# Fitting a minibinder to the surface of KdsC

How does a small helical protein hold on to a surface that mixes exposed backbone, greasy side chains and charges of both signs? Each of these asks for different chemistry, and any polar group the binder covers must give up water to meet it. That is the problem posed by this site on KdsC, the bacterial 3-deoxy-D-manno-octulosonate 8-phosphate phosphatase.

The target sequence: MSEINLLILDFDGVLTDNKVYVFEDGREAVVCHRGDGWGIRMLQSAGIEVIILSTETNAVVSARAEKLNVTCIQGCEDKASAVQSIIDTRSIGPDQIMYVGNDTNDIDAMKLVGHRVAPADAHPQIRAIATIVTDAFGGQGVVRELADLLLT

The starting design, a 64-residue minibinder: QKRKRVKLRALKKAKRYAKKNGLHKEFRKFLRVFLKEVAKNGGVEYTAEEVIKAFKKFLKELSQ

Modelled complex:
């Protein structure tokens, strides 16, 4: 069974445009694309699990994950170790995993999976190791684009 | 080490070719095989024409 069963998403620069509103009291806000919410529902309905994996500790990540009904692993300083743990504990092969990464802290994690996706505006090193480069920029419907390709 | 990759627009163009020719179901089977091969191998970026060529080869193999 060589089908994609798991989609791992970085948050910033994938589900967002990598920009943040910063308020004087230190609160932060980000902008997410409604199409990605629809894309995630499409993937879940097709039996593909979706996980957000982020180094960020800010509550906007978990709030978005909760809204989308997806597993959120945040505050993750070693994304590669998290991905390796998923592989080991779930007994799934790298060719069943798709990872969408944006920046250099994704490199080692992306090398552990078979399907490496870069948004069009991802860091050059991410685009260099990607197997798929989206047309969309981060925060501009990357996941919807993938869902449309894979499921329709 | 060279990495094979594909831009989504190339896959979309090949998908449109397949739909135009009544081969949508075959293209979905091809896509799973093709993405697995892209994931395993290094090389240069696939153009839309190269994706379509690979799809035609896949169709030929199915008919055998």
């Amino acid at each position: 069974m060589s089908e994609i069963n798991l989609l791992i998403l970085d948050f910033d620069g994938v589900l967002t445009d990598n920009k943040v509103y910063v308020f004087e009291d230190g609160r932060e806000a980000v902008v997410c694309h409604r199409g990605d919410g629809w894309g995630i529902r499409m993937l879940q309905s097709a039996g593909i699990e979706v996980i957000i994996l982020s180094t960020e500790t800010n509550a906007v990540v978990s709030a978005r994950a909760e809204k989308l009904n997806v597993t959120c692993i945040q505050g993750c300083e070693d994304k590669a170790s998290a991905v390796q743990s998923i592989i080991d504990t779930r007994s799934i092969g790298p060719d069943q995993i798709m990872y969408v990464g944006n920046d250099t802290n994704d490199i080692d994690a992306m090398k552990l999976v078979g399907h490496r996706v870069a948004p069009a505006d991802a860091h050059p090193q991410i685009r260099a190791i990607a197997t798929i480069v989206t047309d969309a920029f981060g925060g501009q419907g990357v996941v919807r684009e993938l869902a449309d390709l894979l499921l329709t | 080490q060279k990495r094979k990759r594909v831009k989504l627009r190339a896959l979309k163009k090949a998908k449109r070719y397949a739909k135009k020719n009544g081969l949508h179901k075959e293209f979905r089977k091809f896509l799973r095989v093709f993405l697995k091969e892209v994931a395993k191998n290094g090389g240069v970026e696939y153009t839309a024409e190269e994706v379509i060529k690979a799809f035609k080869k896949f169709l030929k193999e199915l008919s055998q």

All structures and binding outcomes here are computed, and none is measured. Each design adds mutations to the best design so far and is compared with it.

At the outset, a loop near the binder's N-terminus runs along the target's Thr131 to Val133. The binder's first helix meets target Asp135, Glu145 and Leu149, and its second reaches Ile132, Leu149 and the target's N-terminus.

## The two helices and the leading loop

The first design changes Leu31 to Tyr in the second helix, and it is predicted to bind worse. Leu31 rests against the target's Leu149, while the tyrosine version cannot be placed reliably. A larger ring with a polar tip may suit that greasy spot poorly. Leucine stays.

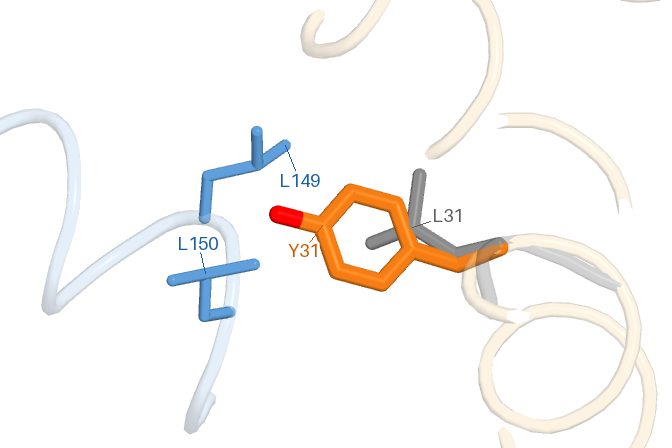
Leu31 to Tyr, overlaid on the earlier pose near Leu149 and Leu150, with the old side chain gray, the new one orange and target residues blue. In every panel, a dashed line is a polar contact in that particular model; the text counts only contacts that most of the models share.

Further along that helix, Val38 to Thr leaves the modelled interaction about the same. Valine sits against target Thr131, and the similarly shaped threonine only grazes it. That contact seems to matter little, and the mutation is not kept.

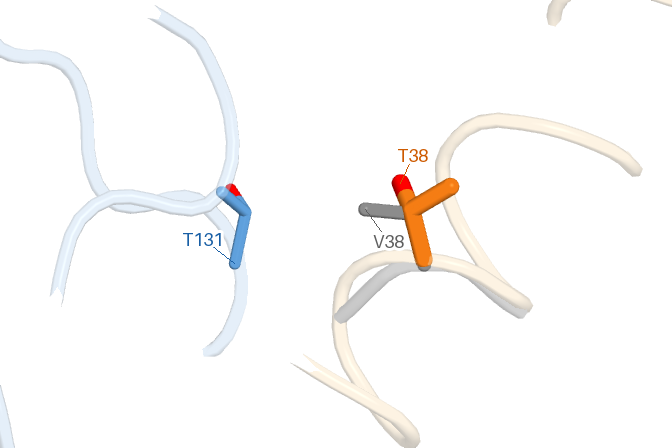
Val38 to Thr beside the target's Thr131.

In the loop, Val6 to Ile also makes little difference to predicted binding. Val6 forms backbone hydrogen bonds with the backbone of target Thr131 and Val133, much as neighboring strands do. Isoleucine shares valine's branched shape, but its pose is uncertain, so we cannot say that the pairing survives. Valine remains.

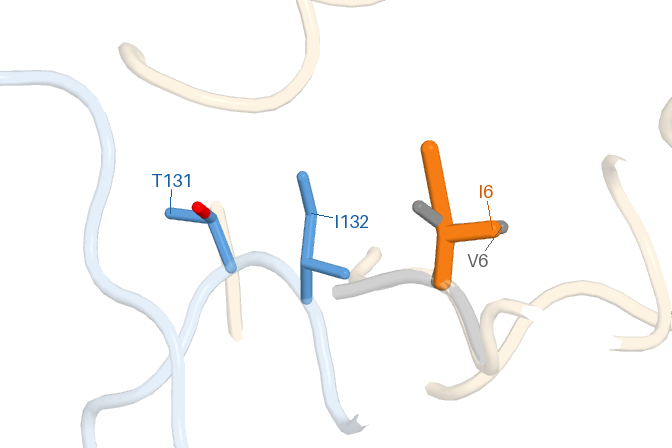
Val6 to Ile near the target's Thr131 and Ile132.

With Arg9 to His, in the first helix, predicted binding holds steady. Arginine makes a salt bridge with target Asp135, whereas histidine hydrogen bonds to it through both side chain and backbone. The exchange appears roughly even and is not adopted.

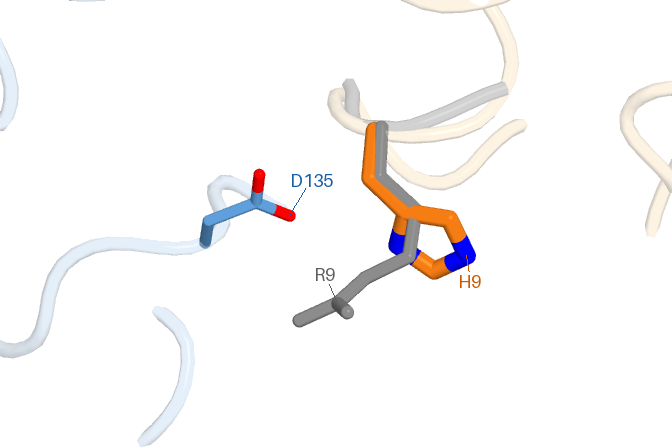
Arg9 to His next to the target's Asp135.

Back in the loop, Lys4 to Gly makes the modelled interaction much stronger. Neither residue does more than brush target Ala130 and Thr131, so direct contacts do not explain it. Elsewhere, binder Arg3 settles against target Arg116, Leu11 reaches Ile132, and Lys15 bonds to the backbone of Leu149. Binder Arg5 loses touch with Val133, and Lys12 with Glu145. Perhaps removing the long, charged side chain lets the loop sit more comfortably. This becomes the best design so far.

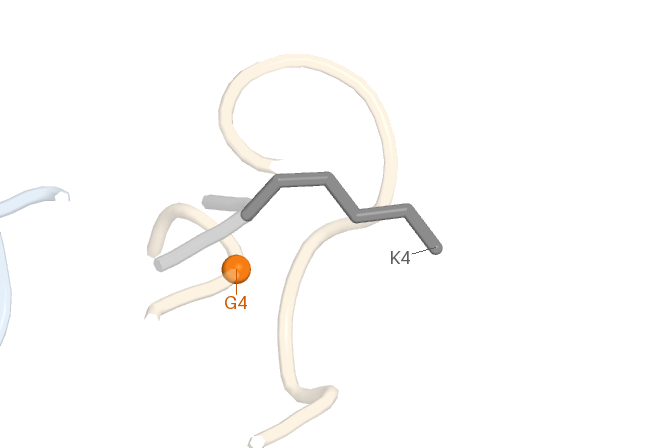
Lys4 to Gly, with no target residue near enough to be drawn.

## Around the target's Arg127 and Val133

With Gly4 in place, Arg5 to Glu is predicted to bind much worse. Arg5 donates a hydrogen bond to the backbone of target Arg127 and leans on Thr131, but glutamate only skims this region. An acid might look like a natural partner for Arg127, yet the contact here is with its backbone, and a carboxylate has no hydrogen to offer a carbonyl. Binder Lys7 also ends up near Arg127's like charge. The mutation is dropped.

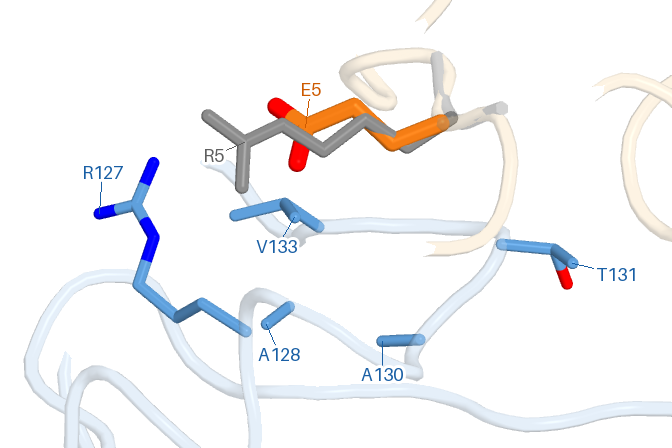
Arg5 to Glu among the target's Arg127, Ala130, Thr131 and Val133.

The next design combines Arg5 to Gln with Leu8 to Met, and the modelled interaction gets far stronger. Glutamine keeps the bond to target Arg127's backbone, adds one to Ala130's, and lies against Val133 instead of Thr131. At the start of the first helix, flexible Met8 preserves leucine's backbone pairing with target Val133 and its contacts with Thr134 and Glu145, while trading Ile132 for Asp135 and Leu149.

Binder Arg3 also gains hydrogen bonds to the backbone of target Val113 and Gly114, although Leu11 and Lys15 give up some contacts. Neither mutation is tested alone, so the credit belongs to the pair. Both carry forward in the new best design so far.

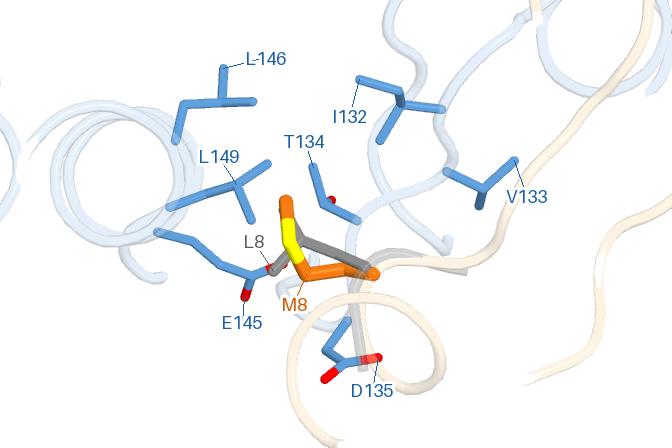
Leu8 to Met amid the target's Ile132, Val133, Thr134, Asp135, Glu145 and Leu149.

## Facing the target's N-terminus

Arg32 to Phe, in the second helix, brings no clear change in predicted binding. The salt bridge to target Glu3 gives way to ring contacts with Ile4, His115 and Leu150. Nonpolar packing may be compensating for the lost charge pair, though contacts shift elsewhere too. Arginine is retained.

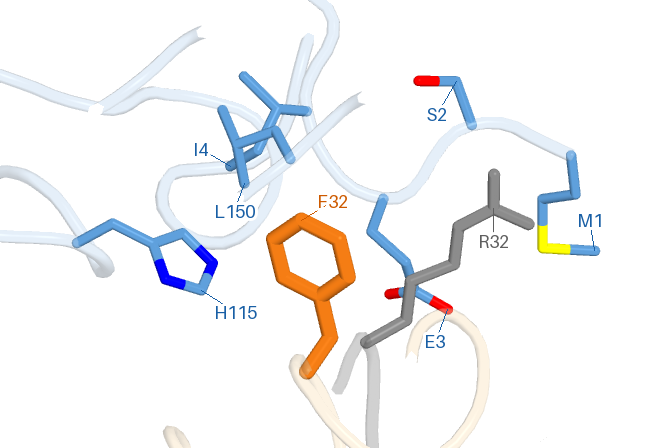
Arg32 to Phe near the target's Glu3, Ile4, His115 and Leu150.

A helical turn away, Lys36 to Ser is predicted to bind about as well as its parent. Lysine hydrogen bonds to target Ser2 and pairs with Asp95, while the short serine just brushes His115. Those polar contacts look dispensable, perhaps because water can replace them. The design is set aside.

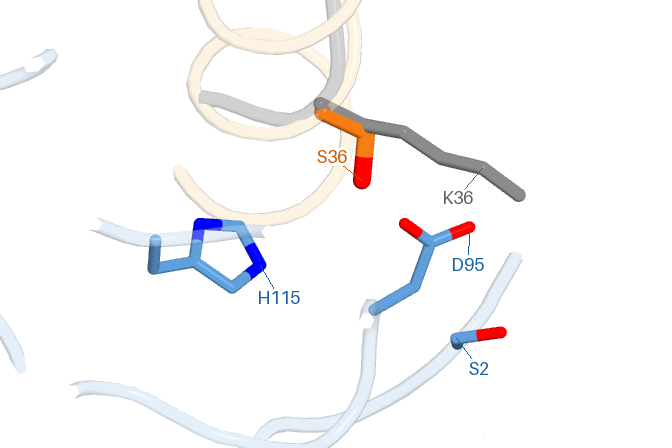
Lys36 to Ser with the target's Ser2, Asp95 and His115.

## Along the loop and down the first helix

Changing Val6 to Ser weakens the modelled interaction sharply. Valine's backbone pairs with target Thr131 and Val133, but the serine design finds no dependable pose. Serine has the same backbone groups, so the likely difference is that a branched, nonpolar side chain favors an extended chain and shelters its hydrogen bonds. Val6 stays.

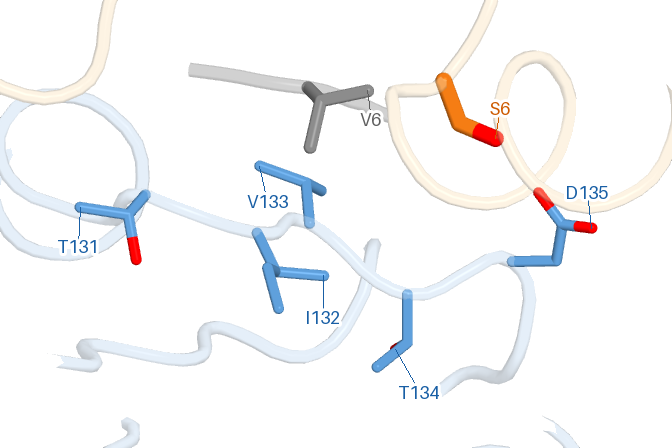
Val6 to Ser, overlaid on the earlier pose beside the target's Thr131 through Asp135.

Gln5 to Asn together with Lys7 to Glu is predicted to bind far worse. Asparagine, a carbon shorter, touches target Thr131 but misses glutamine's bonds to Arg127 and Ala130. Glu7 loosens the contact that lysine had with target Val133, and binder Arg3 loses its bonds to Val113 and Gly114. Either mutation could be responsible, and neither is kept.

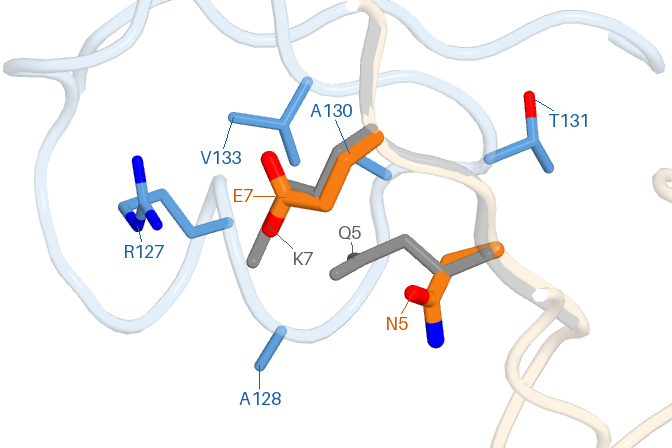
Gln5 to Asn and Lys7 to Glu near the target's Arg127, Ala130, Thr131 and Val133.

Pairing Gln5 to Asp with Leu31 to Phe also makes the modelled interaction much weaker. No trustworthy pose emerges. Aspartate cannot donate hydrogen bonds as glutamine does, and phenylalanine may crowd the spot where leucine meets target Leu149 and Leu150. Both ideas fit earlier designs, but this rejected pair cannot separate them.

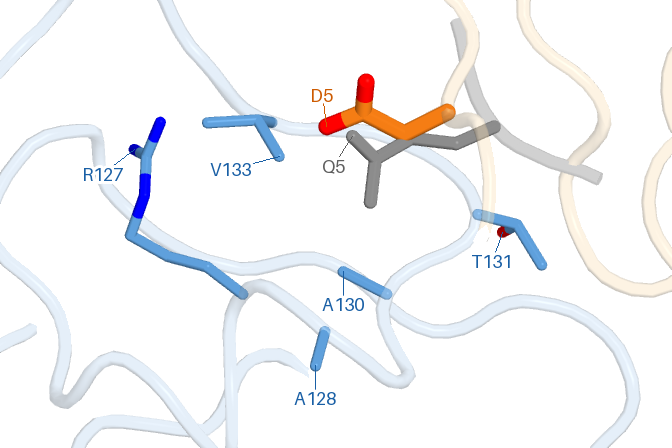
Gln5 to Asp beside the target's Arg127, Ala130, Thr131 and Val133.

Late in the first helix, Lys19 to Arg leaves predicted binding essentially unchanged. Lysine has no lasting target contact, while arginine reaches the backbone of Thr152, the target's last residue. A hydrogen bond at a chain end may be worth little, and lysine stays.

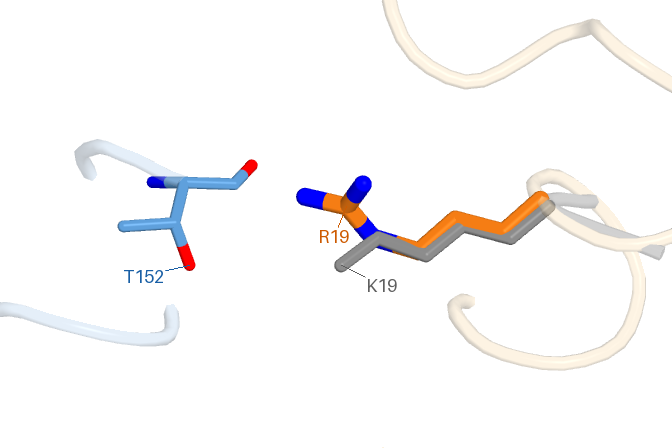
Lys19 to Arg by the target's Thr152.

When Val6 to Phe accompanies Lys15 to Arg, predicted binding falls steeply. The parent has Val6's backbone pairing and Lys15's hydrogen bonds to target Asp148 and Thr152, whereas the variant's placement is unreliable. Extra bulk at either position could be the cause, so both mutations are left behind.

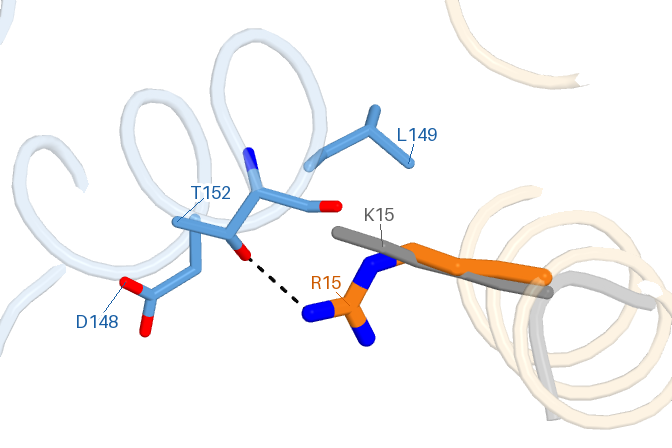
Lys15 to Arg near the target's Asp148, Leu149 and Thr152.

## The neighborhoods of Asp135 and Glu3

After Arg9 to Lys, the modelled interaction is about as strong as before. The salt bridge to target Asp135 disappears, as does the one from binder Lys36 to Asp95, but residue 9 still bonds to Asp135 through its backbone. That bond may matter more than the side chain. Arg9 remains.

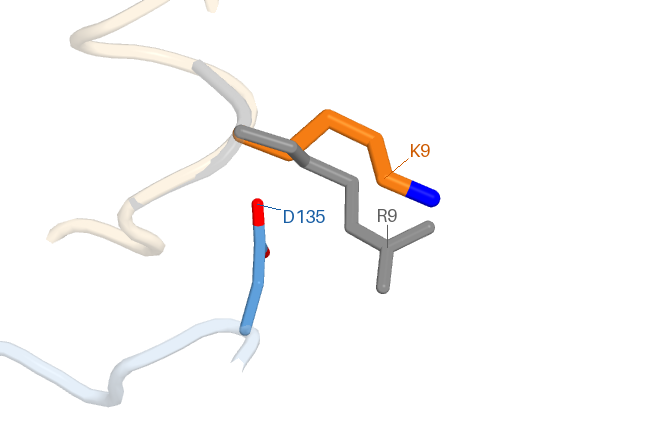
Arg9 to Lys at the target's Asp135.

A design with Gln5 to Phe and Met8 to Ile is predicted to bind worse. Phenylalanine lies against target Thr131 and Val133 but cannot make glutamine's side-chain hydrogen bonds. Isoleucine keeps the backbone pairing and touches target Ile132, losing methionine's reach to Asp135 and Leu149. Binder Arg3 also lets go of Val113 and Gly114. The loss cannot be assigned to one mutation, and both are discarded.

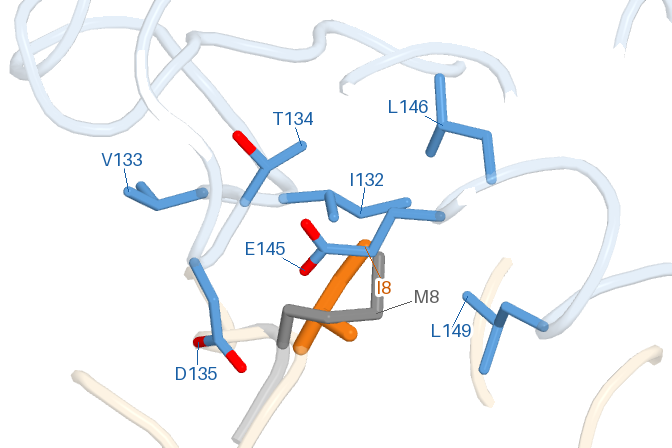
Met8 to Ile among the target's Ile132, Val133, Thr134, Glu145 and Leu149.

With Met8 to Lys and Lys36 to Tyr, the modelled interaction gets far weaker. The pose is too uncertain to show new contacts. Lysine would put a charge where methionine meets target Leu149, which could be costly even with Glu145 nearby. Position 36 tolerates serine, but a bulky tyrosine could still clash near target Ser2 and Asp95. Neither mutation goes forward.

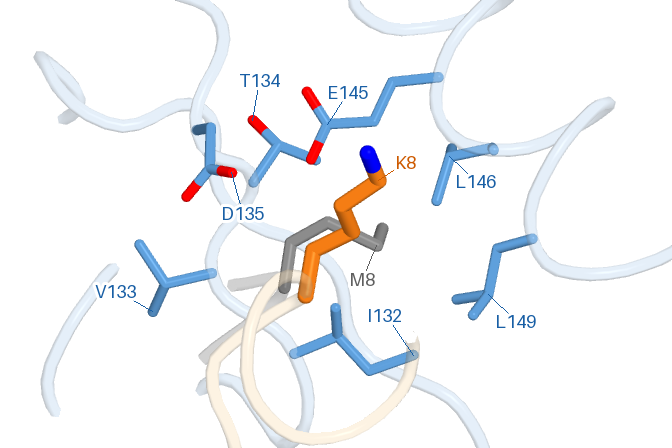
Met8 to Lys near the target's Thr134, Asp135, Glu145 and Leu149.

Gly4 to Ala plus Arg32 to Leu has little effect on predicted binding. Alanine, like glycine, hardly meets the target, and leucine swaps the Glu3 salt bridge for contact with target Met1. Binder Arg3 loses its bonds to Val113 and Gly114, so these may not be essential. Position 4 seems to accept another small residue, though the pair is not adopted.

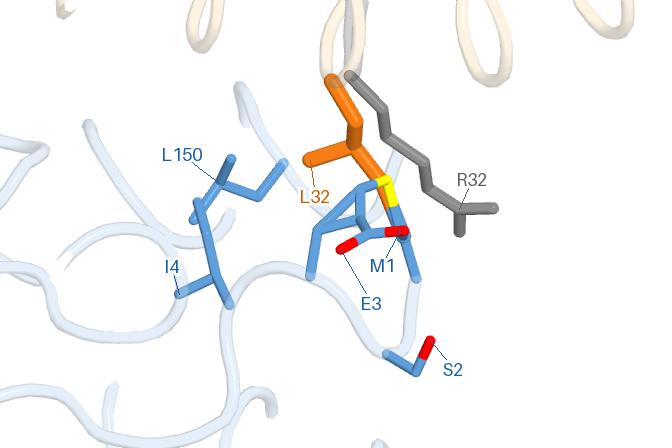
Arg32 to Leu beside the target's Met1, Glu3 and Leu150.

Finally, Arg9 to Asn is predicted to bind much like its parent. As with lysine, the salt bridges to target Asp135 and Asp95 go while the backbone bond to Asp135 persists. A positive charge at position 9 appears optional, and the best design so far stands.

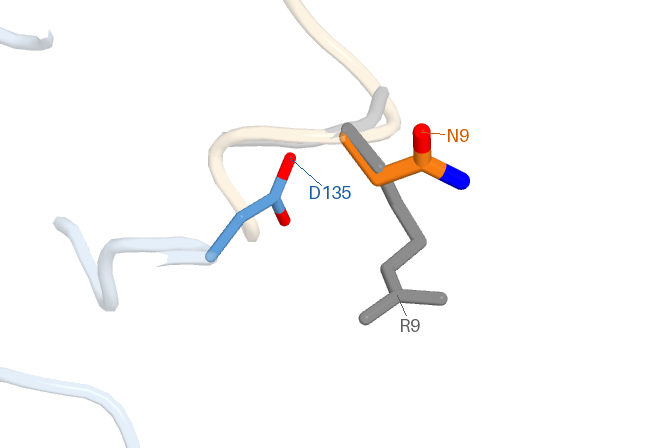
Arg9 to Asn alongside the target's Asp135.

## What this surface asks of a binder

The best design overall carries Lys4 to Gly, Arg5 to Gln and Leu8 to Met. It is predicted to bind far better than the start, with a confidently modelled interface.

Its sequence: QKRGQVKMRALKKAKRYAKKNGLHKEFRKFLRVFLKEVAKNGGVEYTAEEVIKAFKKFLKELSQ

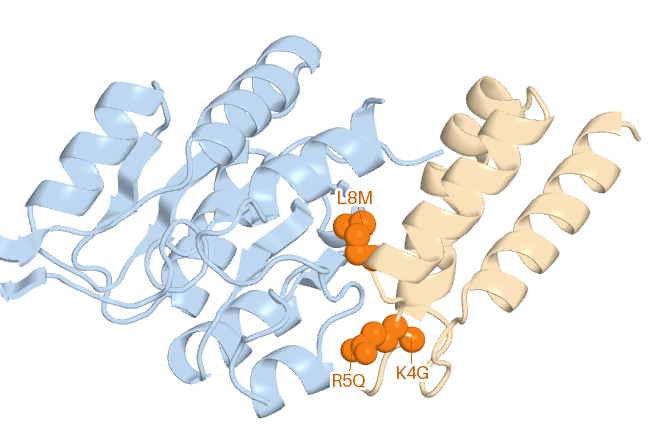
The final complex, with the target pale blue, the binder pale orange and side chains that differ from the start as orange spheres.

The predictions favor a binder whose backbone pairs with target Thr131 and Val133, through positions 6 and 8. The surrounding side chains do best as a small residue at 4, a hydrogen-bond donor long enough to reach the target's backbone at 5, and a branched nonpolar residue at 6. Glutamine at 5 and a flexible methionine at 8 are the favored combination, supported only as a pair.

On the helices, leucine at 31 is the preferred partner for target Leu149 and Leu150. Binder Lys12 and Lys15 supply polar contacts to the target's acidic residues and chain end, though neither is tested alone. Positions 9, 19, 32, 36 and 38 each tolerate substitution, and adding or removing a polar contact at these positions changes little.

The predictions argue against glutamate at 5, serine at 6 and tyrosine at 31. With less certainty, since these come from paired mutations, they also discourage a shorter side chain at 5, a charge at 8, and phenylalanine at 5, 6 or 31.